# Nanobody mutations at the interface with an archaeal thiamine-binding domain protein

The target is a thiamine-binding protein domain-containing protein from Archaea: MIIAELKIVPLGVSGTSLSSYVSKAVKEIKNSGVEYQVHATGTVIEAPSVEKVLKVTRKAHKAVLEAGAPRAITTLTFDERTDKEEKMSDRVKKSPSKIVKIHL

The starting nanobody, numbered sequentially along its chain, is: QVQLAESGGGLVQPGGSLRLSCSASGGISSFEIVGWYRQAPGKQRELVASIISKGGPRTNYADSVKGRFTISRDNVEKRVYLEMNNLKPEDTAVYYCNADDSYDDYWGQGTQVTVSS

A model of the two together, with the target as the first chain:
């Protein structure tokens, strides 16, 4: 398994429409079938491969542009470990039953 | 070419149970992620449950089905199942199996589940 952090920043949009772009990106991540956790600064993804992370990231990035954002900056950080099994909950400190909306 | 086949849909009363089954030509076990999706009339297709085989079985569920639905994998029969218990009218939809090898998505034809009294 690989853990990644995904941040998407829509640019050239009004602050009142930012939540619609964020929600489109999160929907693509949700529908990919990977485990994910939404944070204030990005979304942490746990996936079976780097290739799957890239596929999910492409869909989420494109969803922001297709929603009407004229520009998007996407940052992706991989954390892959081959010496032992790692889960998202083992690396990311759990928020106690709180969902935080991320501005991507 | 991979082909997926779903079975086990039907009409049930509220509170009833169904078991959906998914198989693939060439075997389901080669895929990284297998998922069940559903689409109700006038709604977009949504993920219901997924199972990832790498690093031990990992399952994921939509909030609306947690505690009622169970996704599982049978390596002997080479199938992925969705056990649906305590069915509600809101679960009425066409259910699709999806198999994902990171490069391509493969979809079945869908199986209708109708929950009505």
């Amino acid at each position: 398994m690989i853990i990644a952090e995904l941040k998407i920043v829509p640019l050239g949009v009004s602050g009142t429409s930012l939540s619609s772009y964020v929600s489109k990106a999160v929907k693509e991540i949700k529908n990919s079938g990977v485990e994910y956790q939404v944070h204030a600064t990005g979304t942490v993804i746990e996936a079976p491969s780097v290739e799957k992370v890239l596929k999910v990231t492409r869909k989420a990035h494109k969803a922001v542009l297709e929603a009407g954002a004229p520009r998007a900056i996407t940052t992706l950080t991989f954390d892959e470990r081959t010496d032992k099994e790692e889960k998202m909950s083992d690396r990311v400190k759990k928020s106690p039953s709180k969902i935080v909306k991320i501005h991507l | 070419q991979v082909q997926l086949a779903e079975s086990g849909g039907g009409l049930v009363q509220p509170g009833g149970s169904l078991r959906l089954s998914c198989s693939a030509s060439g075997g389901i076990s080669s895929f990284e992620i297998v998922g069940w999706y559903r689409q109700a009339p006038g709604k977009q297709r949504e993920l219901v449950a997924s199972i990832i085989s790498k690093g031990g079985p990992r399952t994921n569920y939509a909030d609306s089905v947690k505690g009622r639905f169970t996704i599982s994998r049978d390596n002997v029969e080479k199938r992925v199942y969705l056990e649906m218990n305590n069915l509600k009218p809101e679960d009425t939809a066409v259910y699709y199996c999806n198999a994902d090898d990171s490069y391509d998505d493969y979809w079945g034809q869908g199986t209708q589940v109708t929950v009505s009294s």

Every structure and effect described here is a computed prediction, and none rests on a binding measurement.

## CDR1 and the neighbouring loops

The first design carries Glu32→Leu/Asp100→Lys/Asp105→Glu. In the starting nanobody, Glu32 rests against target Pro48 and hydrogen-bonds to Ser49, while Asp100 forms salt bridges with target Lys52 and Lys55, and Asp105 with Lys55 and Lys59. The design ranks worse, so the start remains the current lead. No reliable pose emerges, but a lysine placed beside the target's lysines plausibly turns attraction into repulsion.

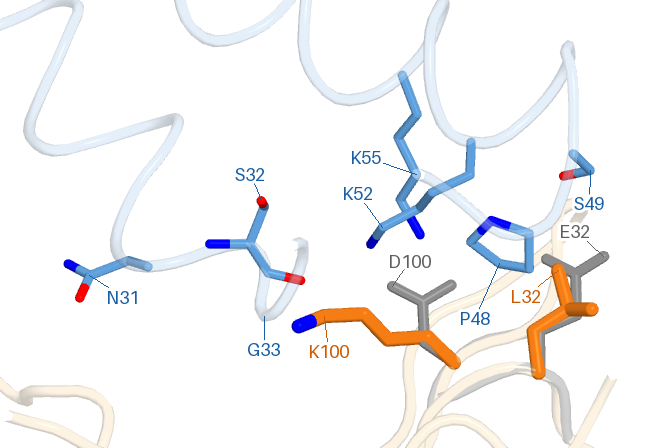
Asp100→Lys and Glu32→Leu are overlaid on the starting pose near target Pro48, Lys52 and Lys55, with old side chains gray, new ones orange and target residues blue. Dashes in these pictures mark polar contacts in a single prediction; some don't hold up in repeat predictions, and the text doesn't count them.

Ile33→Met/Ser102→Asp changes an isoleucine lying against target Pro48 and Lys52, and a serine that touches target Glu51 and hydrogen-bonds to Ser49. Predicted affinity is essentially unchanged, and the lead stays. Met33 reaches target Gly33, Val34 and Lys52, while Asp102 sits beside the like-charged target Glu51. A packing gain and an electrostatic cost may cancel.

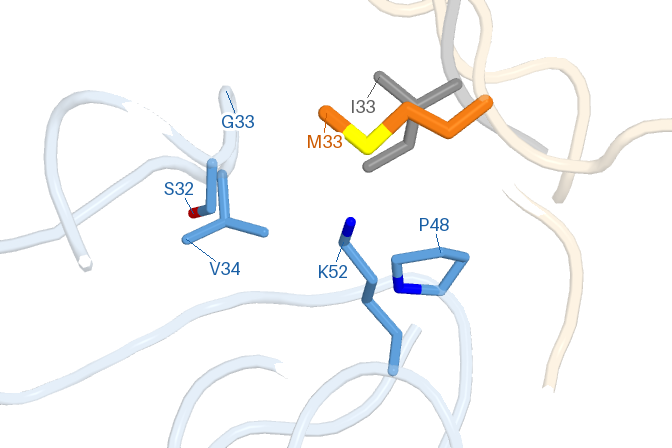
Ile33→Met is shown with target Gly33, Val34, Pro48 and Lys52.

In Glu32→Leu/Lys54→Arg, both original residues touch target Pro48, with Glu32 also bonding to target Ser49 and Lys54 to the Pro48 backbone. The design ranks about level with the lead and is not kept. Leu32 retains the proline contact without the hydrogen bond, and Arg54 preserves the lysine's contacts while adding target Met1. The bond from Glu32 therefore appears dispensable.

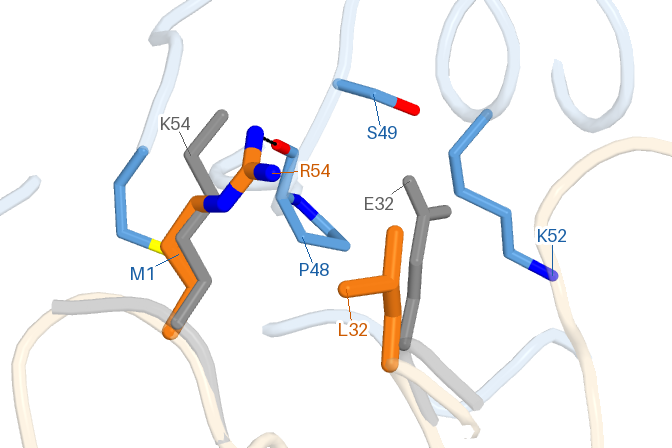
Lys54→Arg and Glu32→Leu appear beside target Met1, Pro48 and Ser49.

Ile33→Asp/Thr59→Glu/Ser102→Gln alters the isoleucine on target Pro48 and Lys52, a threonine grazing target Glu35, and the serine at target Ser49 and Glu51. By the model, this design is less likely to bind, and it is dropped. Its placement is uncertain. Likely costs are burying a charge at binder position 33 and bringing another acid toward Glu35.

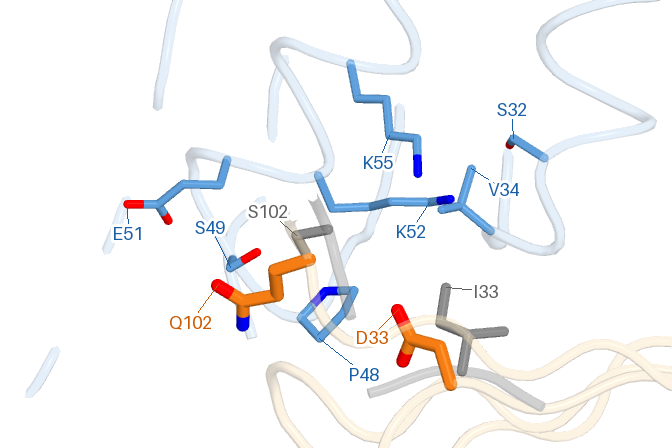
Ile33→Asp and Ser102→Gln are overlaid on the lead's pose near target Pro48, Ser49, Glu51 and Lys52.

Glu32→Asn/Ile33→Trp/Asp104→Ile replaces both CDR1 residues on target Pro48, together with an aspartate that only brushes target Lys55. Predicted affinity decreases, leaving the lead in place. The model finds no dependable arrangement. Tryptophan may be too bulky for the space isoleucine fills, although its effect cannot be separated from the others.

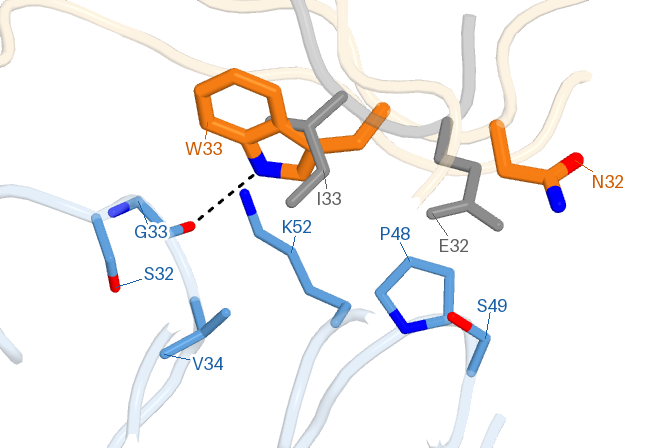
Ile33→Trp and Glu32→Asn are shown with target Val34, Pro48, Ser49 and Lys52.

Ile33→Phe/Asp100→Asn changes two residues that lie against target Lys52, the aspartate also pairing with its charge and that of Lys55. This design ranks worse and is set aside. With no trustworthy pose, either a poorly fitting rigid ring or the missing negative charge could be responsible.

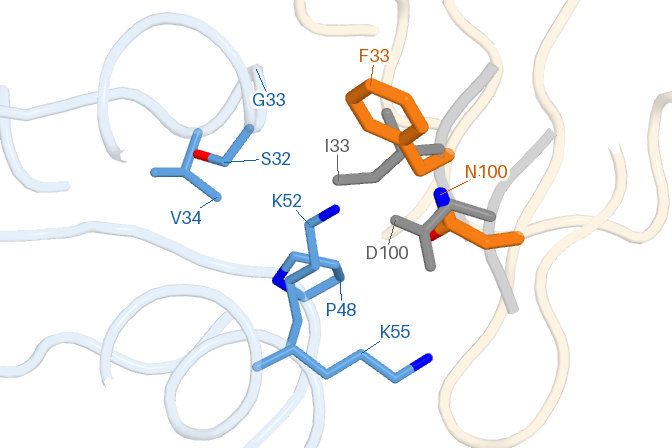
Ile33→Phe and Asp100→Asn appear with target Pro48, Lys52 and Lys55.

Glu32→Asp/Ile33→Leu shortens the acid bonded to target Ser49 and moves the branch of the side chain on target Pro48 and Lys52. The design is about as likely to bind as the lead, by the model, and does not replace it. Asp32 keeps only the Pro48 contact, and Leu33 meets target Gly33 and Lys52. Binder position 33 seems to accept various medium-sized, non-aromatic hydrophobic residues.

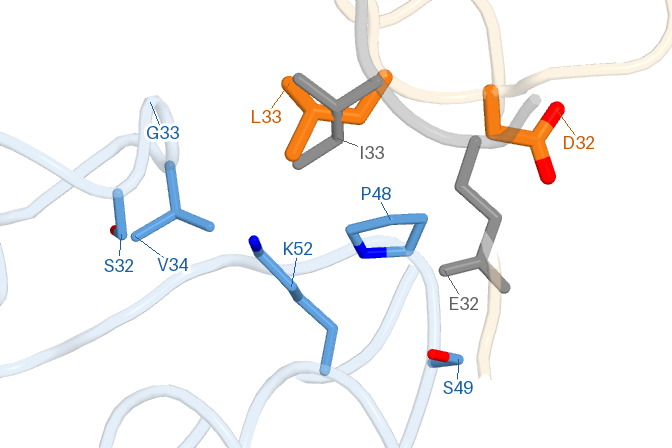
Ile33→Leu and Glu32→Asp are shown beside target Gly33, Pro48, Ser49 and Lys52.

## CDR2 and its partners across the binding face

Glu32→His/Ser50→Asn exchanges the glutamate at target Pro48 and Ser49, and a serine that touches target Gly33 and bonds to its backbone. Predicted affinity increases, and this design becomes the current lead. His32 stays on Pro48, and Asn50 keeps the backbone bond. Framework Tyr37 and Arg45 gain contacts with target Asn31, while binder Ile52 trades target Pro48 for Glu35. Closer seating of the framework may explain the gain, though neither mutation is tested alone.

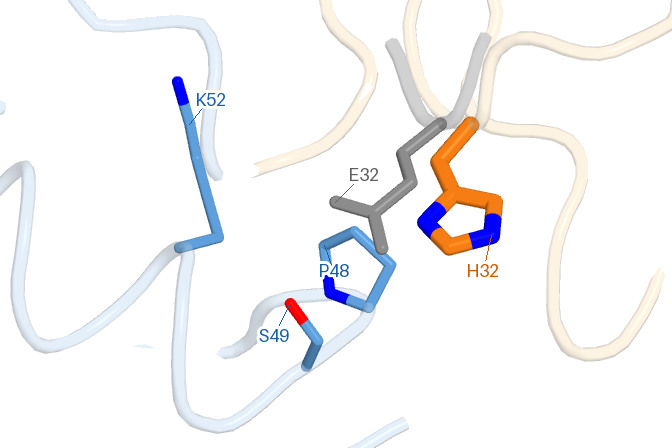
Glu32→His is shown with target Pro48, Ser49 and Lys52.

Next comes Lys54→Arg/Arg58→Lys/Tyr103→Ile. In the lead, Lys54 contacts target Met1 and Pro48, Arg58 touches target Met1 and pairs with Glu35 and Glu46, and Tyr103 hydrogen-bonds to target Glu51. The design ranks far worse and is discarded. It cannot be placed with confidence. Since Arg54 is tolerated in an earlier design, suspicion falls on the shorter Lys58 or on Ile103, whose side chain cannot hydrogen-bond.

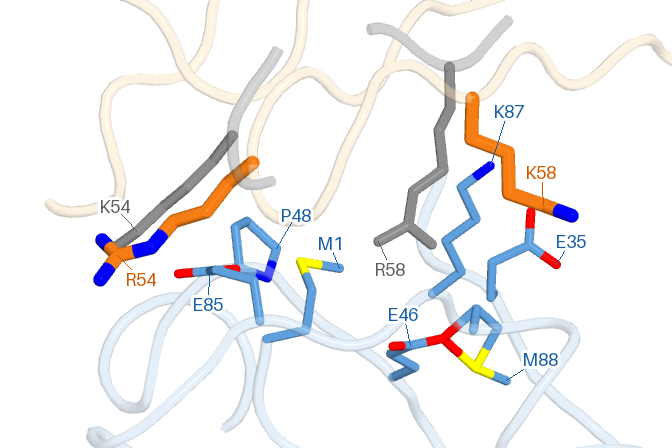
Arg58→Lys and Lys54→Arg appear with target Met1, Glu35, Glu46 and Pro48.

Arg58→Ile/Asp100→Asn neutralizes both the arginine paired with target Glu35 and Glu46 and the aspartate paired with target Lys52 and Lys55. By the model, the result is more likely to bind, and it takes the lead. The pose shifts, leaving Ile58 just within reach of Glu35 and Asn100 hydrogen-bonded to Lys52. Binder Ile33 gains target Val34, while Tyr37 and Leu47 form hydrogen bonds with target Ser32 and Asn31, respectively. The new seating may outweigh the lost salt bridges, which often contribute little when exposed to water. In hindsight, Phe33 looks the likelier liability in the earlier Asn100 design.

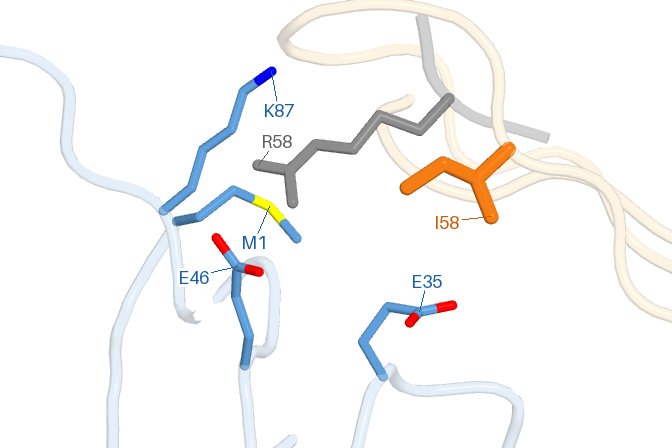
Arg58→Ile is shown with target Met1, Glu35, Glu46 and Lys87.

## CDR3 and the target helix around Lys52

Lys54→Gln/Asp101→Asn/Asp104→Tyr removes three charges. Lys54 now lies against target Glu85, Asp101 skims target Pro48 and Ser49, and Asp104 pairs with target Lys55 while close to Glu51. Predicted affinity decreases sharply, and the lead holds. No convincing complex is found. Lost attraction to Glu85 and Lys55 is one possible cause, and an altered CDR3 shape is another.

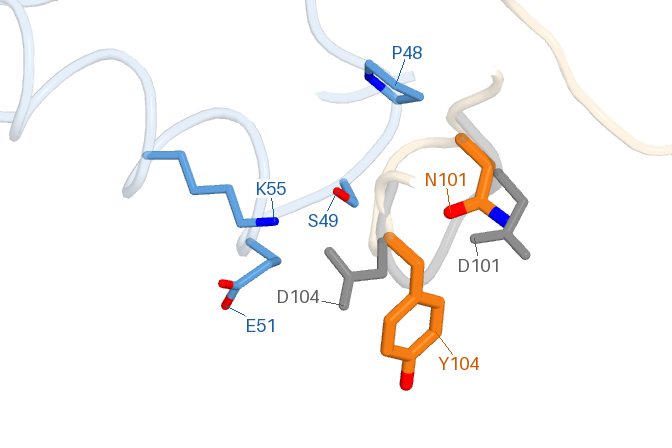
Asp104→Tyr and Asp101→Asn are overlaid on the lead's pose near target Pro48, Ser49, Glu51 and Lys55.

Ile58→Val/Asn100→Glu trims the residue grazing target Glu35 and replaces the amide bonded to target Lys52. The design ranks far worse and is not retained. Val58 still grazes Glu35, and Glu100 forms a salt bridge with Lys52, but the pose moves. Binder Ile33 loses target Val34, Tyr37 loses its bond to target Ser32, and Ile52 leaves Glu35. The added ion pair apparently fails to compensate for this disturbed seating.

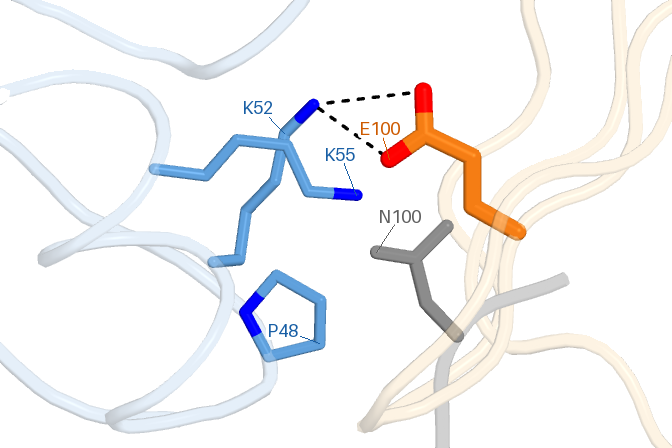
Asn100→Glu appears with target Pro48, Lys52 and Lys55.

Ile58→Gly/Tyr103→Arg/Asp105→Thr changes the isoleucine near target Glu35, a tyrosine now at the margin of target Ser49 and Glu51, and the aspartate bridging target Lys52 and Lys55. The model rates it much less likely to bind, so the lead stands. Its pose is unresolved, but removing an acid and adding an arginine probably makes CDR3 a poor match for the target's lysines. Glycine may also loosen CDR2.

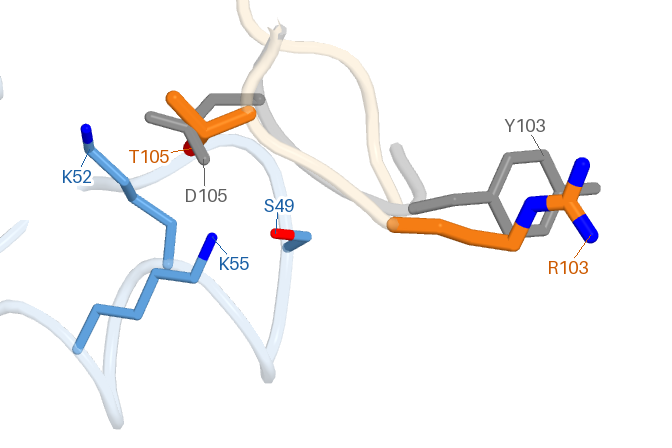
Asp105→Thr and Tyr103→Arg are overlaid on the lead's pose near target Ser49, Lys52 and Lys55.

In His32→Val/Asp101→Val/Ser102→Tyr, the original histidine rests on target Met1 and Pro48, and both CDR3 residues lightly touch target Pro48 and Ser49. A large decrease in predicted affinity follows, and the mutations are dropped. There is no reliable pose to interpret. The small polar residues may support the loop's shape, or tyrosine may crowd the interface.

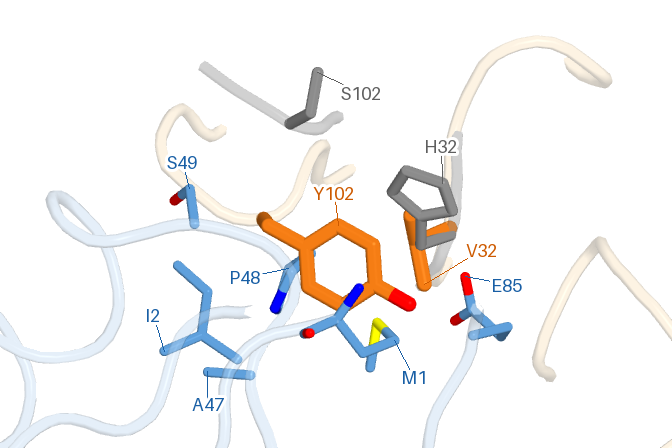
Ser102→Tyr and His32→Val are overlaid on the lead's pose near target Met1, Pro48 and Ser49.

Ile33→Met/Tyr103→His/Asp105→Glu alters the isoleucine on target Val34 and Pro48, the tyrosine skirting target Ser49 and Glu51, and the acid paired with target Lys52 and Lys55. This design ranks better and becomes the current lead. Met33 adds target Gly33, His103 remains peripheral, and Glu105 keeps both salt bridges. Binder Asn100 loses its bond to Lys52, and Asp104 loses both its pairing with Lys55 and its unfavorable proximity to Glu51. Broader packing by the flexible methionine may help, although the earlier Met33 design shows no net gain.

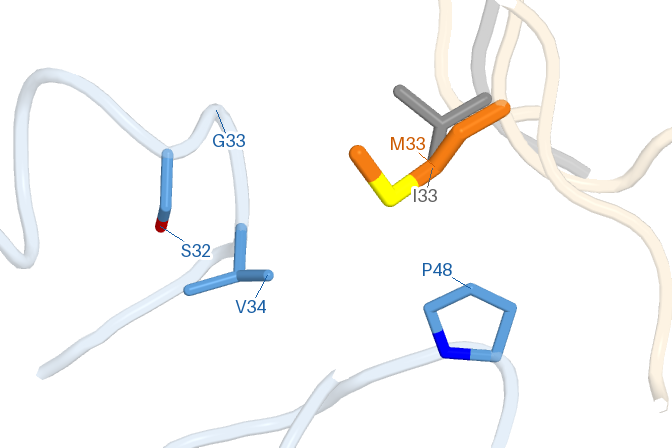
Ile33→Met is shown with target Ser32, Gly33, Val34 and Pro48.

## The rim of the interface

Gly55→Pro/Ile58→Phe replaces a glycine that scarcely reaches target Lys87 and the isoleucine now resting on target Glu35. Predicted affinity decreases, and the lead is unchanged. Pro55 meets target Met1 and Glu46, and Phe58 stays on Glu35, so the contacts do not explain the decline. Proline may restrict a turn that needs glycine's flexibility.

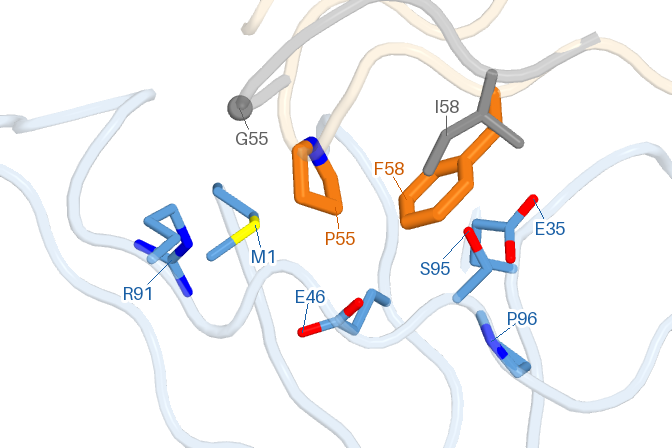
Gly55→Pro and Ile58→Phe appear near target Met1, Glu35 and Glu46, with the old binder overlaid on the new pose.

Ser30→Arg/Ser53→Thr/Pro57→Val changes three binder residues with no persistent target contact. The design is more likely to bind, by the model, and is carried forward as the lead. The new residues make no lasting contact either, while His32 eases off target Pro48 and Met33 off target Gly33. Contacts offer no explanation, and an indirect effect on loop conformation is only a possibility.

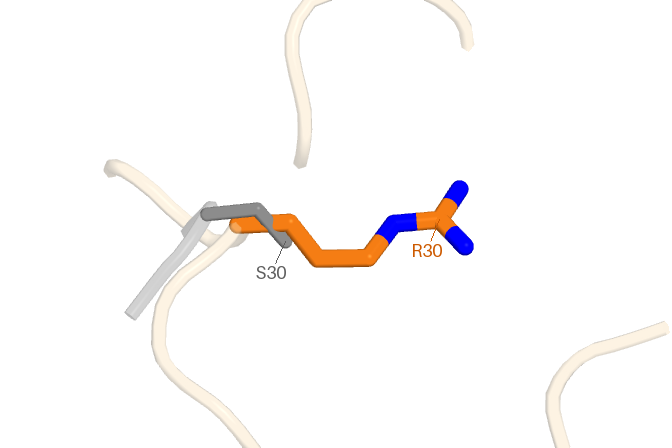
Ser30→Arg is shown with no target residue close enough to draw.

His32→Gln/Asp101→Ser/Asp104→Val replaces residues in faint contact with the target: His32 at Met1 and Pro48, Asp101 at Pro48 and Ser49, and Asp104 at Ser49 and Glu51. It ranks far worse than the lead and is rejected. Gln32 settles against target Met1, Ser101 remains marginal, and Val104 has no stable contact. These small changes hardly account for the drop, suggesting that the aspartates contribute through loop shape or overall charge.

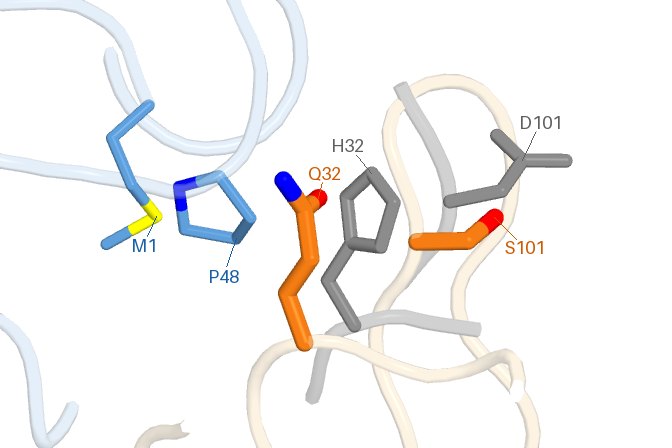
His32→Gln and Asp101→Ser appear with target Met1 and Pro48.

## The whole interface

The best design overall ranks far better than the start and has a confidently predicted interface. It carries Ser30→Arg/Glu32→His/Ile33→Met/Ser50→Asn/Ser53→Thr/Pro57→Val/Arg58→Ile/Asp100→Asn/Tyr103→His/Asp105→Glu.

Its sequence is: QVQLAESGGGLVQPGGSLRLSCSASGGISRFHMVGWYRQAPGKQRELVANIITKGGVITNYADSVKGRFTISRDNVEKRVYLEMNNLKPEDTAVYYCNANDSHDEYWGQGTQVTVSS

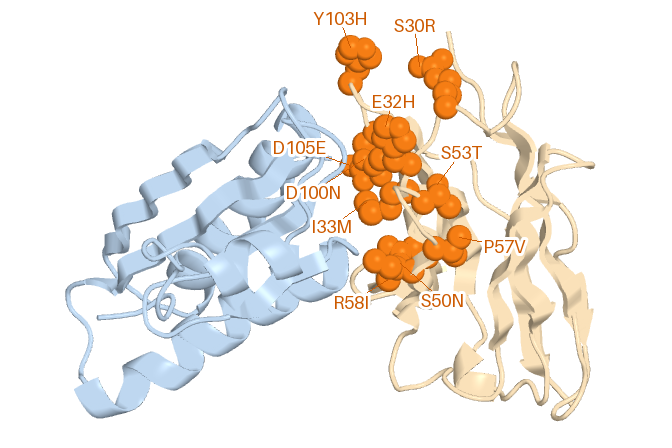
The whole final complex is shown with the target pale blue, the binder pale orange, and side chains that differ from the start as orange spheres.

The predictions favor a medium-sized hydrophobic residue such as methionine at binder position 33, against target Val34 and Pro48, with neutral Asn100 also touching that proline. Alongside, binder Asn50 hydrogen-bonds to the backbone of target Gly33, and framework Tyr37, Arg45 and Leu47 hold the target's Asn31–Ser32 segment, the latter two bonding through their own backbones. Binder Ile58 rests on target Glu35 without needing a positive charge.

Complementary charges surround this core. The favored design pairs an acid at binder position 105 with target Lys52 and Lys55, binder Lys54 with target Glu85, and binder Asp63 with target Lys30. It also retains Asp101 and Asp104 despite their slight contacts.

Because mutations are always tested together, individual cautions remain inferences. The predictions disfavor designs with an aromatic or acidic residue at binder position 33, lysine or glutamate at 100, or Pro55 combined with Phe58, as well as those that remove the acids at 101, 104 or 105. Above all, they favor preserving the fit along target Asn31 to Val34 over adding a salt bridge at its expense.